Our target was the BTB domain of human KCTD17, or BTB/POZ domain-containing protein KCTD17. The site was a largely hydrophobic helical surface, bordered by loops bearing both acidic and basic side chains.

The target's sequence was this: KWVRLNVGGTVFLTTRQTLCREQKSFLSRLCQGEELQSDRDETGAYLIDRDPTYFGPILNFLRHGKLVLDK

We began with this 87-residue minibinder: SNNIRVLGFDSDQDFKDSDGSLVSFLIVEDKNGQHLLPFVKKNDIITVYDMPKGSSSFKEIASIPDSGPMSEDKLLKIADYALKKAQ

The two are predicted to dock like this:
Amino acid sequence: KWVRLNVGGTVFLTTRQTLCREQKSFLSRLCQGEELQSDRDETGAYLIDRDPTYFGPILNFLRHGKLVLDK
Amino acid sequence: SNNIRVLGFDSDQDFKDSDGSLVSFLIVEDKNGQHLLPFVKKNDIITVYDMPKGSSSFKEIASIPDSGPMSEDKLLKIADYALKKAQ
């Protein structure tokens, strides 16, 4: 159930469950099995033509259901 | 003075956290670099966060009264205010 995402050359690993947590995001296409509309890199990861700079923190929000705050 | 670039999300997409608060993510770029700014809307308050360089957690940088629906233009204006205040 693990999904590899190549976001602007940086590979992220997540699950479809995490991707499905937000119904209206651009990631929801991968949740519903819309793979035919996504290119893959040479390792089979889905290519996402986006800036990877802050993709990790957004995935962490989806994983936890809340922001990880500094105390 | 800011050259703001939006990445990764439709302007009207909101996430919900586990408490039911609406969370919007805005990625902007200004003269100091790129910022991921969560906007958390709860109880008529919009709280704006930033992730300090080198950190893996978010820190509140602004809190303002919620004056109505959040458009992309309003989010960008709030982001510009919050980033200027943090400088």
């Amino acid at each position: 159930k693990w999904v590899r995402l190549n976001v602007g050359g940086t590979v992220f690993l997540t699950t479809r469950q995490t991707l499905c947590r937000e119904q209206k995001s651009f990631l929801s296409r991968l949740c519903q099995g819309e793979e035919l509309q996504s290119d893959r890199d040479e390792t089979g990861a889905y290519l996402i033509d986006r800036d990877p700079t802050y993709f990790g923190p957004i995935l962490n929000f989806l994983r936890h259901g809340k922001l990880v705050l500094d105390k | 003075s800011n050259n703001i670039r939006v990445l990764g999300f439709d302007s009207d997409q909101d996430f919900k956290d586990s408490d039911g608060s609406l969370v919007s993510f805005l990625i902007v770029e200004d003269k100091n670099g790129q910022h991921l700014l969560p906007f958390v809307k709860k109880n008529d308050i919009i709280t704006v966060y930033d992730m300090p360089k080198g950190s893996s957690s978010f820190k509140e940088i602004a809190s303002i009264p919620d004056s109505g629906p959040m458009s992309e233009d309003k989010l960008l204006k709030i982001a510009d205010y919050a980033l200027k205040k943090a400088q």

Every structure and every effect on binding was a computational prediction, with nothing measured. A script made each mutant from the best binder so far, which I'll call the incumbent.

Given p.Asp10Glu and p.Ile27Val, predicted binding stayed about level. The longer Glu10 reached from a binder loop to the target's Phe26 and formed a salt bridge with its Arg50. On binder strand 3, valine met target Tyr54 as isoleucine had. The added contacts brought no clear benefit, so the starting design remained the incumbent.

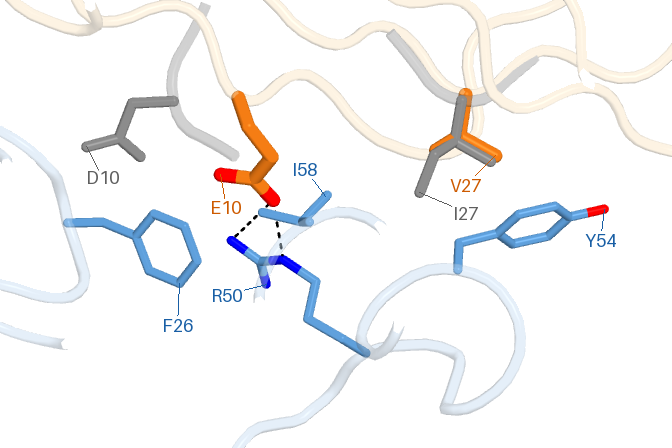
Here are p.Asp10Glu and p.Ile27Val, with old side chains gray, new ones orange, and target Phe26, Arg50, Tyr54 and Ile58 blue. Throughout, dashed lines are the polar contacts of just the one model drawn; the text counts only contacts that most of the models share.

The p.Gln13Tyr and p.Asp17Ser mutant showed essentially unchanged computed binding. The binder's loop position 13 let go of target Lys24, while position 17, on strand 2, traded contact with target Phe61 for a hydrogen bond to the backbone of target Gly65. Gains and losses may have cancelled, and neither change was kept.

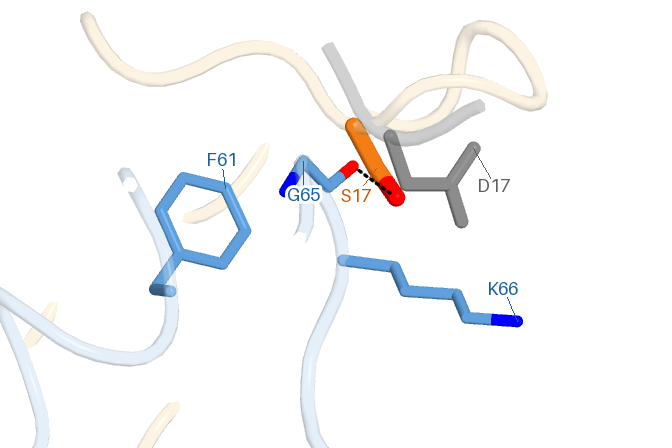
The change p.Asp17Ser appears with target Phe61, Gly65 and Lys66.

Predicted affinity following p.Gly8Gln and p.Phe25Ile turned out lower. The binder's Phe25, on strand 3, had rested against target Ile58, Phe61 and Leu67, whereas its loop residue Gly8 only grazed target Arg50. This mutant could not be placed reliably. Losing the broad aromatic ring was a plausible cause, though neither change was tested alone.

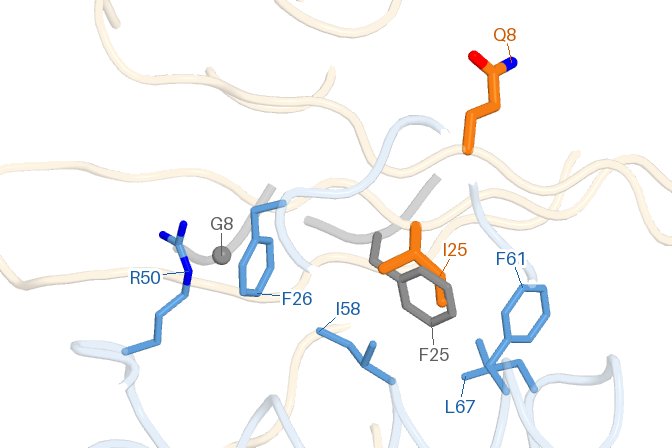
Target Phe26, Arg50, Ile58, Phe61 and Leu67 accompany p.Phe25Ile and p.Gly8Gln.

With p.Val23Thr, modelled binding dropped, and the binder's placement became uncertain. Its Val23, also on strand 3, had lain against target Phe61. Threonine is about the same size but replaces a methyl with a hydroxyl, which suggested that polarity was unwelcome beside that ring.

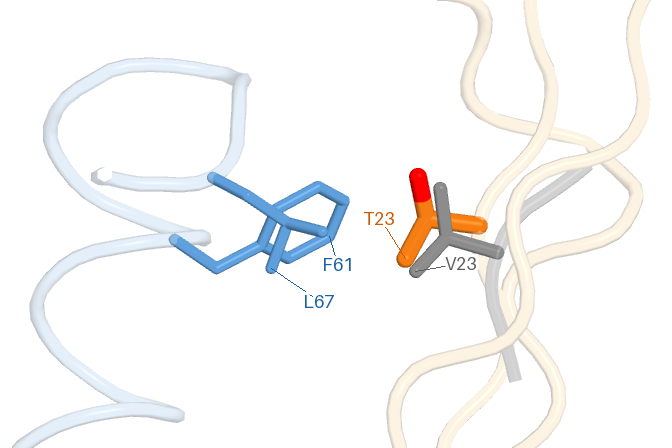
This is p.Val23Thr beside target Phe61 and Leu67.

The p.Gly8Glu mutant showed slightly improved predicted binding. Where glycine had hardly reached target Arg50, glutamate lay against it and formed a salt bridge. Pairing those opposite charges probably supplied the small gain, and this mutant became the incumbent.

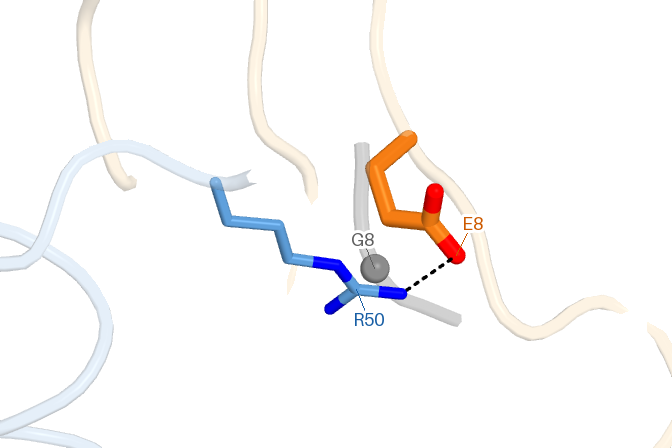
Here p.Gly8Glu is drawn with target Arg50.

Computed affinity following p.Gln13Tyr, p.Phe15Ser, p.Pro38Tyr and p.Ser57Arg turned out far lower, with no dependable model of the complex. Binder Gln13 had been marginal, but Phe15 had touched target Glu22, Ser25, Phe61 and Leu62. The binder's Pro38 and Ser57 had lined the target loop from Leu67 to Asp70. Lost hydrophobic surface or added bulk could each have been responsible.

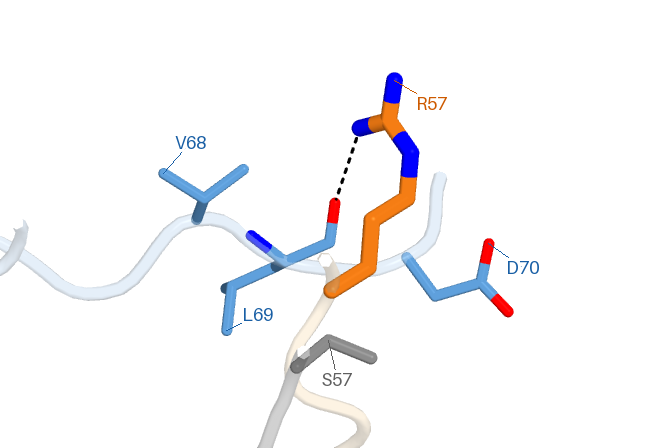
The change p.Ser57Arg is shown with target Val68, Leu69 and Asp70.

Given p.Gln13Pro and p.Asn43Asp, expected binding held roughly steady. Both sat in binder loops, and neither new residue made lasting contact with the target. Giving up the faint touch on target Lys24 seemed to cost little, and the incumbent stayed.

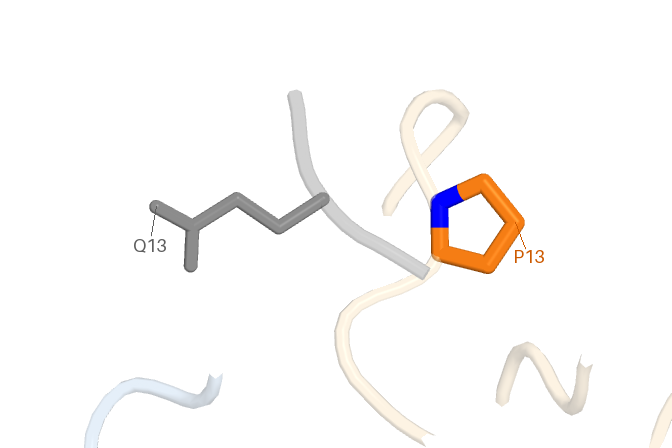
This view shows p.Gln13Pro, with no target residue near enough to draw.

The p.Phe15Leu mutant showed about the same predicted binding and was not kept. On binder strand 2, leucine retained target Glu22, Ser25 and Phe61 but lost Leu62. Apparently a smaller hydrophobic side chain could do the ring's job here.

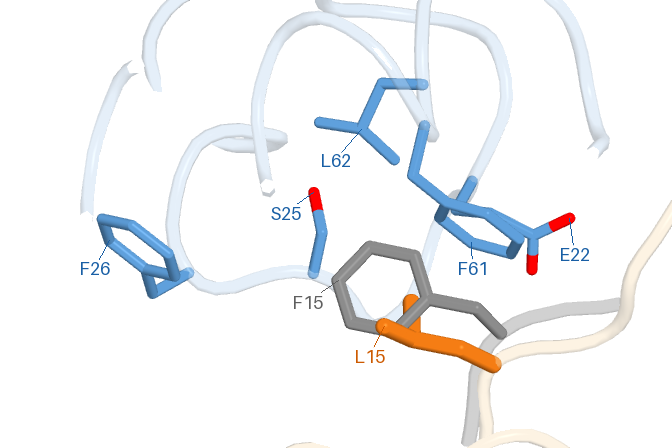
Target Glu22, Ser25, Phe26, Phe61 and Leu62 are drawn around p.Phe15Leu.

Modelled affinity following p.Gln13Leu and p.Ser57Asn came out much the same. Binder Leu13 settled against target Ser25, and Asn57 met target Val68, Leu69 and Asp70 just as serine had. Either small polar residue seemed acceptable in that binder loop, and the incumbent stood.

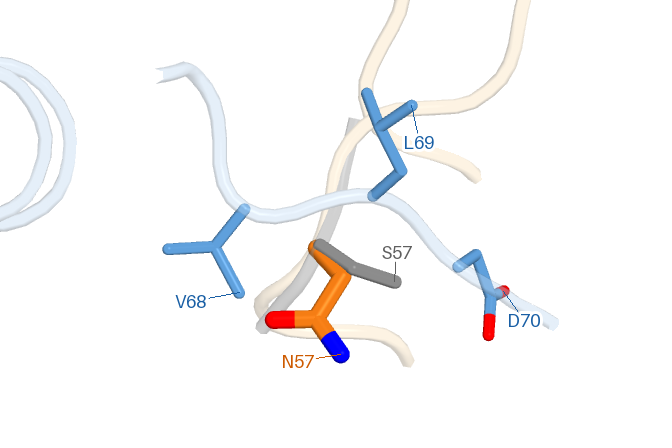
Here is p.Ser57Asn beside target Val68, Leu69 and Asp70.

With p.Glu8Tyr and p.Met51Phe, computed binding stayed about level. The binder's position 8 lost its salt bridge to target Arg50, while its loop residue 51 kept target Pro57 and added Tyr54. Binder Phe9 also picked up target Phe26, Arg50 and Phe55. New packing may have offset the missing charge pair, but neither change went forward.

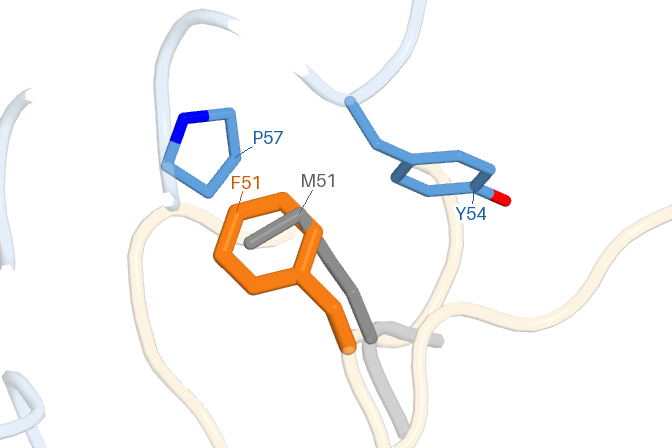
The change p.Met51Phe appears with target Tyr54 and Pro57.

The p.Lys16Tyr and p.Asp17His mutant showed little difference in predicted binding. On binder strand 2, Tyr16 lay against target Glu22 and hydrogen-bonded to it through the backbone, where lysine had scarcely made contact. Binder position 17 left target Phe61 for Lys66 and the backbone of Leu67. These rearrangements did not displace the incumbent.

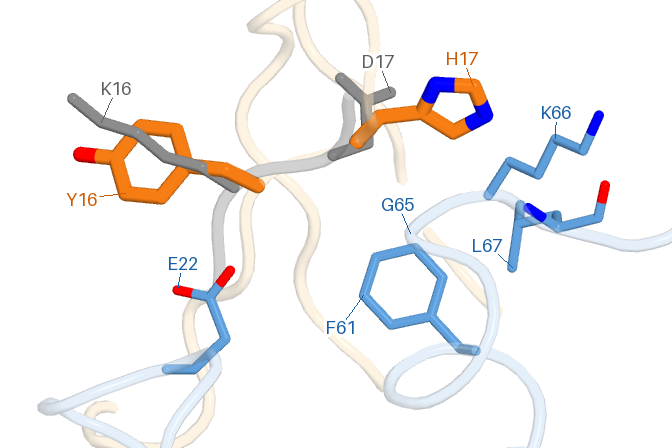
Target Glu22, Phe61, Gly65, Lys66 and Leu67 accompany p.Asp17His and p.Lys16Tyr.

Predicted affinity following p.Asp10Glu, p.Phe15Leu, p.Gln34Lys and p.Ser57Asn turned out slightly higher, and all four entered the incumbent. Binder position 10 exchanged target Phe26 for Ile58 and a salt bridge with Arg50. On binder strand 4, Lys34 preserved glutamine's contacts with target Tyr54 and added a salt bridge to target Asp51. The binder's Leu15 and Asn57 largely kept the earlier packing. Only the lysine had not already appeared in a neutral mutant, but this combination alone could not assign credit.

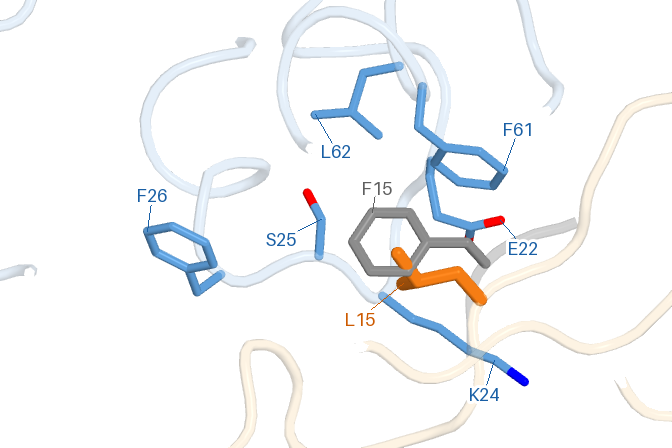
Here p.Phe15Leu is drawn with target Glu22, Lys24, Ser25, Phe26, Phe61 and Leu62.

Given p.Asp17Asn, p.Phe25Trp and p.Ile27Met, modelled binding dropped sharply, and no trustworthy arrangement emerged. The original binder residues had together covered target Tyr54, Ile58, Phe61 and Leu67. Tryptophan may have been too bulky there. Both replacements of binder Phe25 had now accompanied a setback, although always alongside other changes.

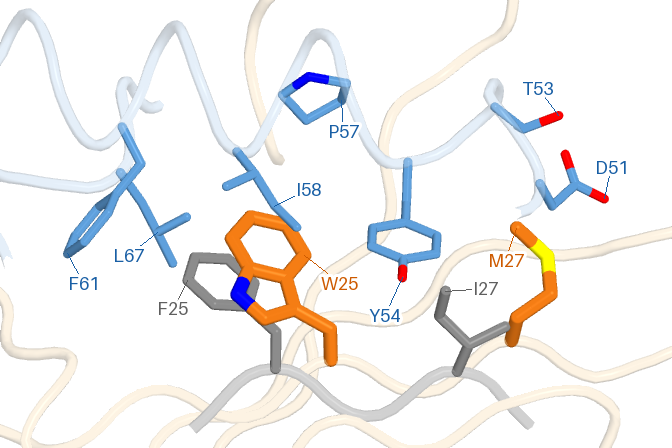
The changes p.Phe25Trp and p.Ile27Met appear with target Asp51, Thr53, Tyr54, Pro57, Ile58, Phe61 and Leu67.

The p.Glu10Gln and p.Ile27Gln mutant showed roughly unchanged computed binding and was set aside. Binder position 10 swapped its salt bridge with target Arg50 for a backbone hydrogen bond. Binder Gln27 still met target Tyr54 and also hydrogen-bonded to Asp51, which may explain why this part of strand 3 tolerated a polar residue.

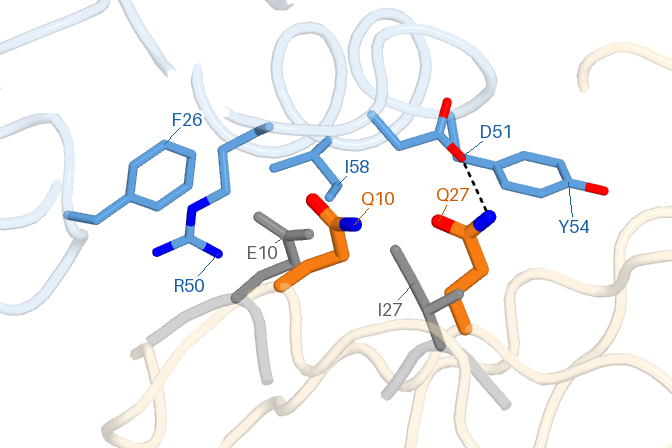
Here are p.Glu10Gln and p.Ile27Gln with target Phe26, Arg50, Asp51, Tyr54 and Ile58.

Expected affinity following p.Lys34Gln turned out lower. Glutamine maintained packing and hydrogen bonding with target Tyr54, but the salt bridge to target Asp51 disappeared. Because this reversal isolated binder position 34, it supported a real contribution from lysine, probably through its charge, though contacts elsewhere shifted too. The lysine stayed.

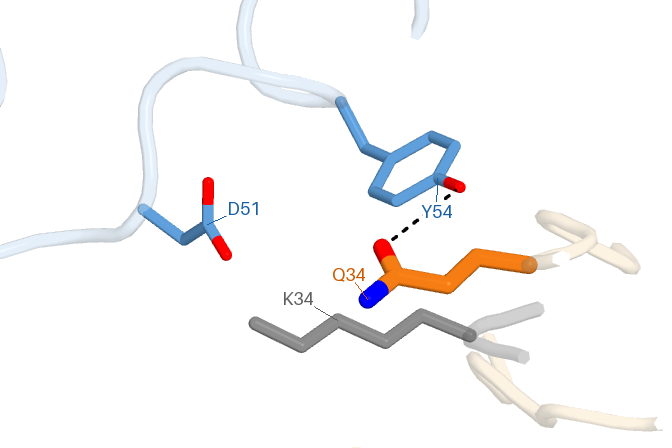
This is p.Lys34Gln beside target Asp51 and Tyr54.

With p.Lys16Arg, predicted binding stayed about level. Arginine preserved the charge on binder strand 2 but lost the backbone hydrogen bond to target Glu22. Nearby, binder Asp14 gained a salt bridge with target Lys24, perhaps compensating. The incumbent was retained.

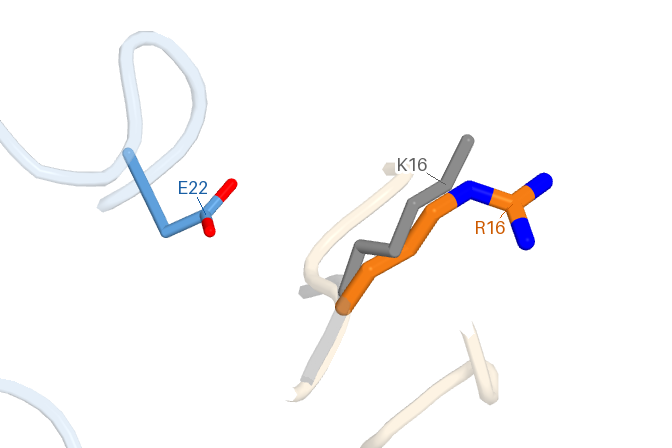
The change p.Lys16Arg is shown with target Glu22.

The p.Phe9Glu, p.Asp14Asn and p.Leu22Tyr mutant showed slightly improved modelled binding and became the incumbent. Binder Glu9 made a backbone hydrogen bond to target Arg50, where phenylalanine had by then no stable contact. The binder's position 14 still only brushed target Lys24, and its position 22, on strand 3, remained out of contact. Binder Asp12 engaged target Ser25 and Phe26, yet binder Glu8 and Glu10 lost their salt bridges to target Arg50. These contacts did not clearly explain the gain.

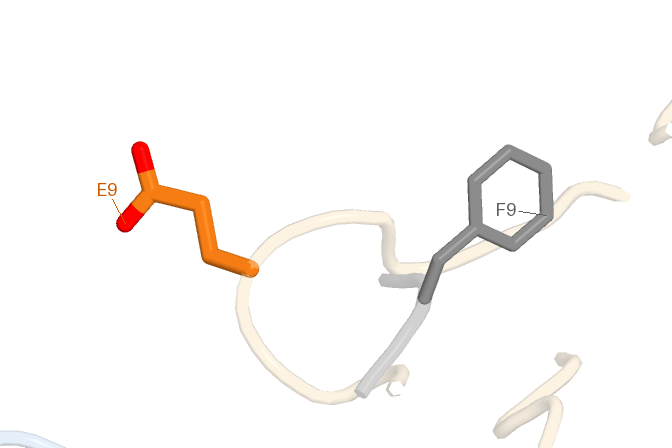
Here is p.Phe9Glu, with no target residue close enough to appear.

Predicted affinity following p.Ile27Val and p.Met51Leu turned out higher, and both changes were kept. Binder Val27 stayed against target Tyr54, which binder Glu10 now reached as well, while Leu51 only skimmed target Pro57, where methionine had packed. Shorter side chains may have let the binder settle differently around the tyrosine, but neither change was isolated, and the valine had earlier been part of a neutral pair.

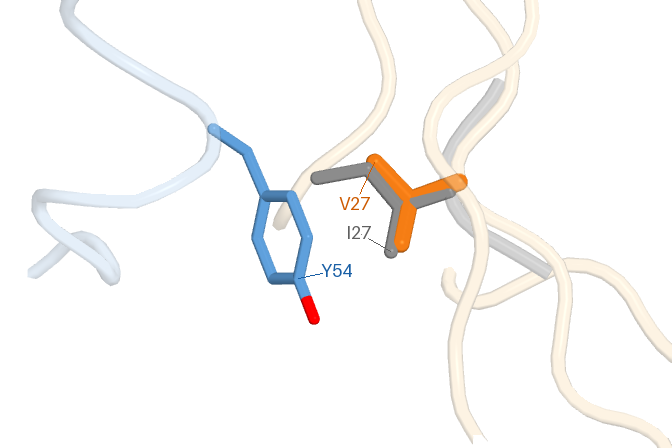
The change p.Ile27Val appears beside target Tyr54.

That mutant was the best overall. Its predicted binding was far better than the starting design's, although confidence in its interface was only moderate. It carried p.Gly8Glu, p.Phe9Glu, p.Asp10Glu, p.Asp14Asn, p.Phe15Leu, p.Leu22Tyr, p.Ile27Val, p.Gln34Lys, p.Met51Leu and p.Ser57Asn.

Its sequence was this: SNNIRVLEEESDQNLKDSDGSYVSFLVVEDKNGKHLLPFVKKNDIITVYDLPKGSSNFKEIASIPDSGPMSEDKLLKIADYALKKAQ

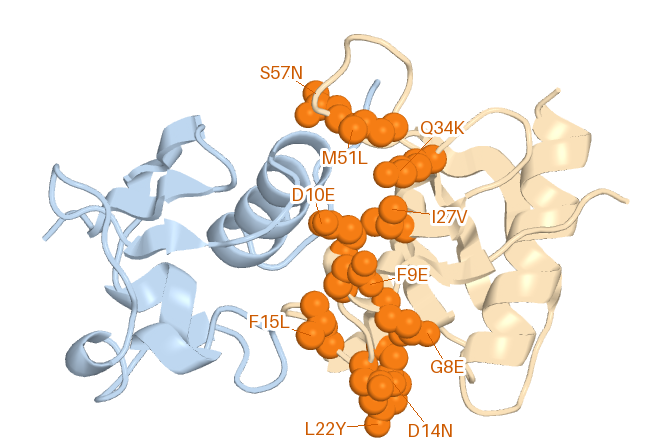
The whole final complex is shown with the target pale blue, the binder pale orange, and side chains that differ from the start as orange spheres.

So what did this target want? The predictions favored a hydrophobic sheet face over its helical surface: binder Val23 and Phe25 against target Phe61, leucine or phenylalanine at binder position 15, and binder Val27 and Leu36 against target Tyr54. The binder's Pro38, Tyr49 and Phe58 covered target Leu67, with serine or asparagine at binder position 57. Backbone hydrogen bonds tied binder Ser18 to target Gly65, and binder Phe58 to target Val68 and Asp70.

Around that core, the predictions favored lysine at binder position 34, near target Asp51, and more tentatively glutamates at binder positions 8 to 10, near target Arg50, although none of those salt bridges persisted in the final model. They argued most directly against a polar residue at binder position 23 and against returning position 34 to glutamine. On the weaker evidence of combined changes, they also discouraged replacing the binder's Phe25, or making its position 15 small and polar while crowding positions 38 and 57 with large side chains.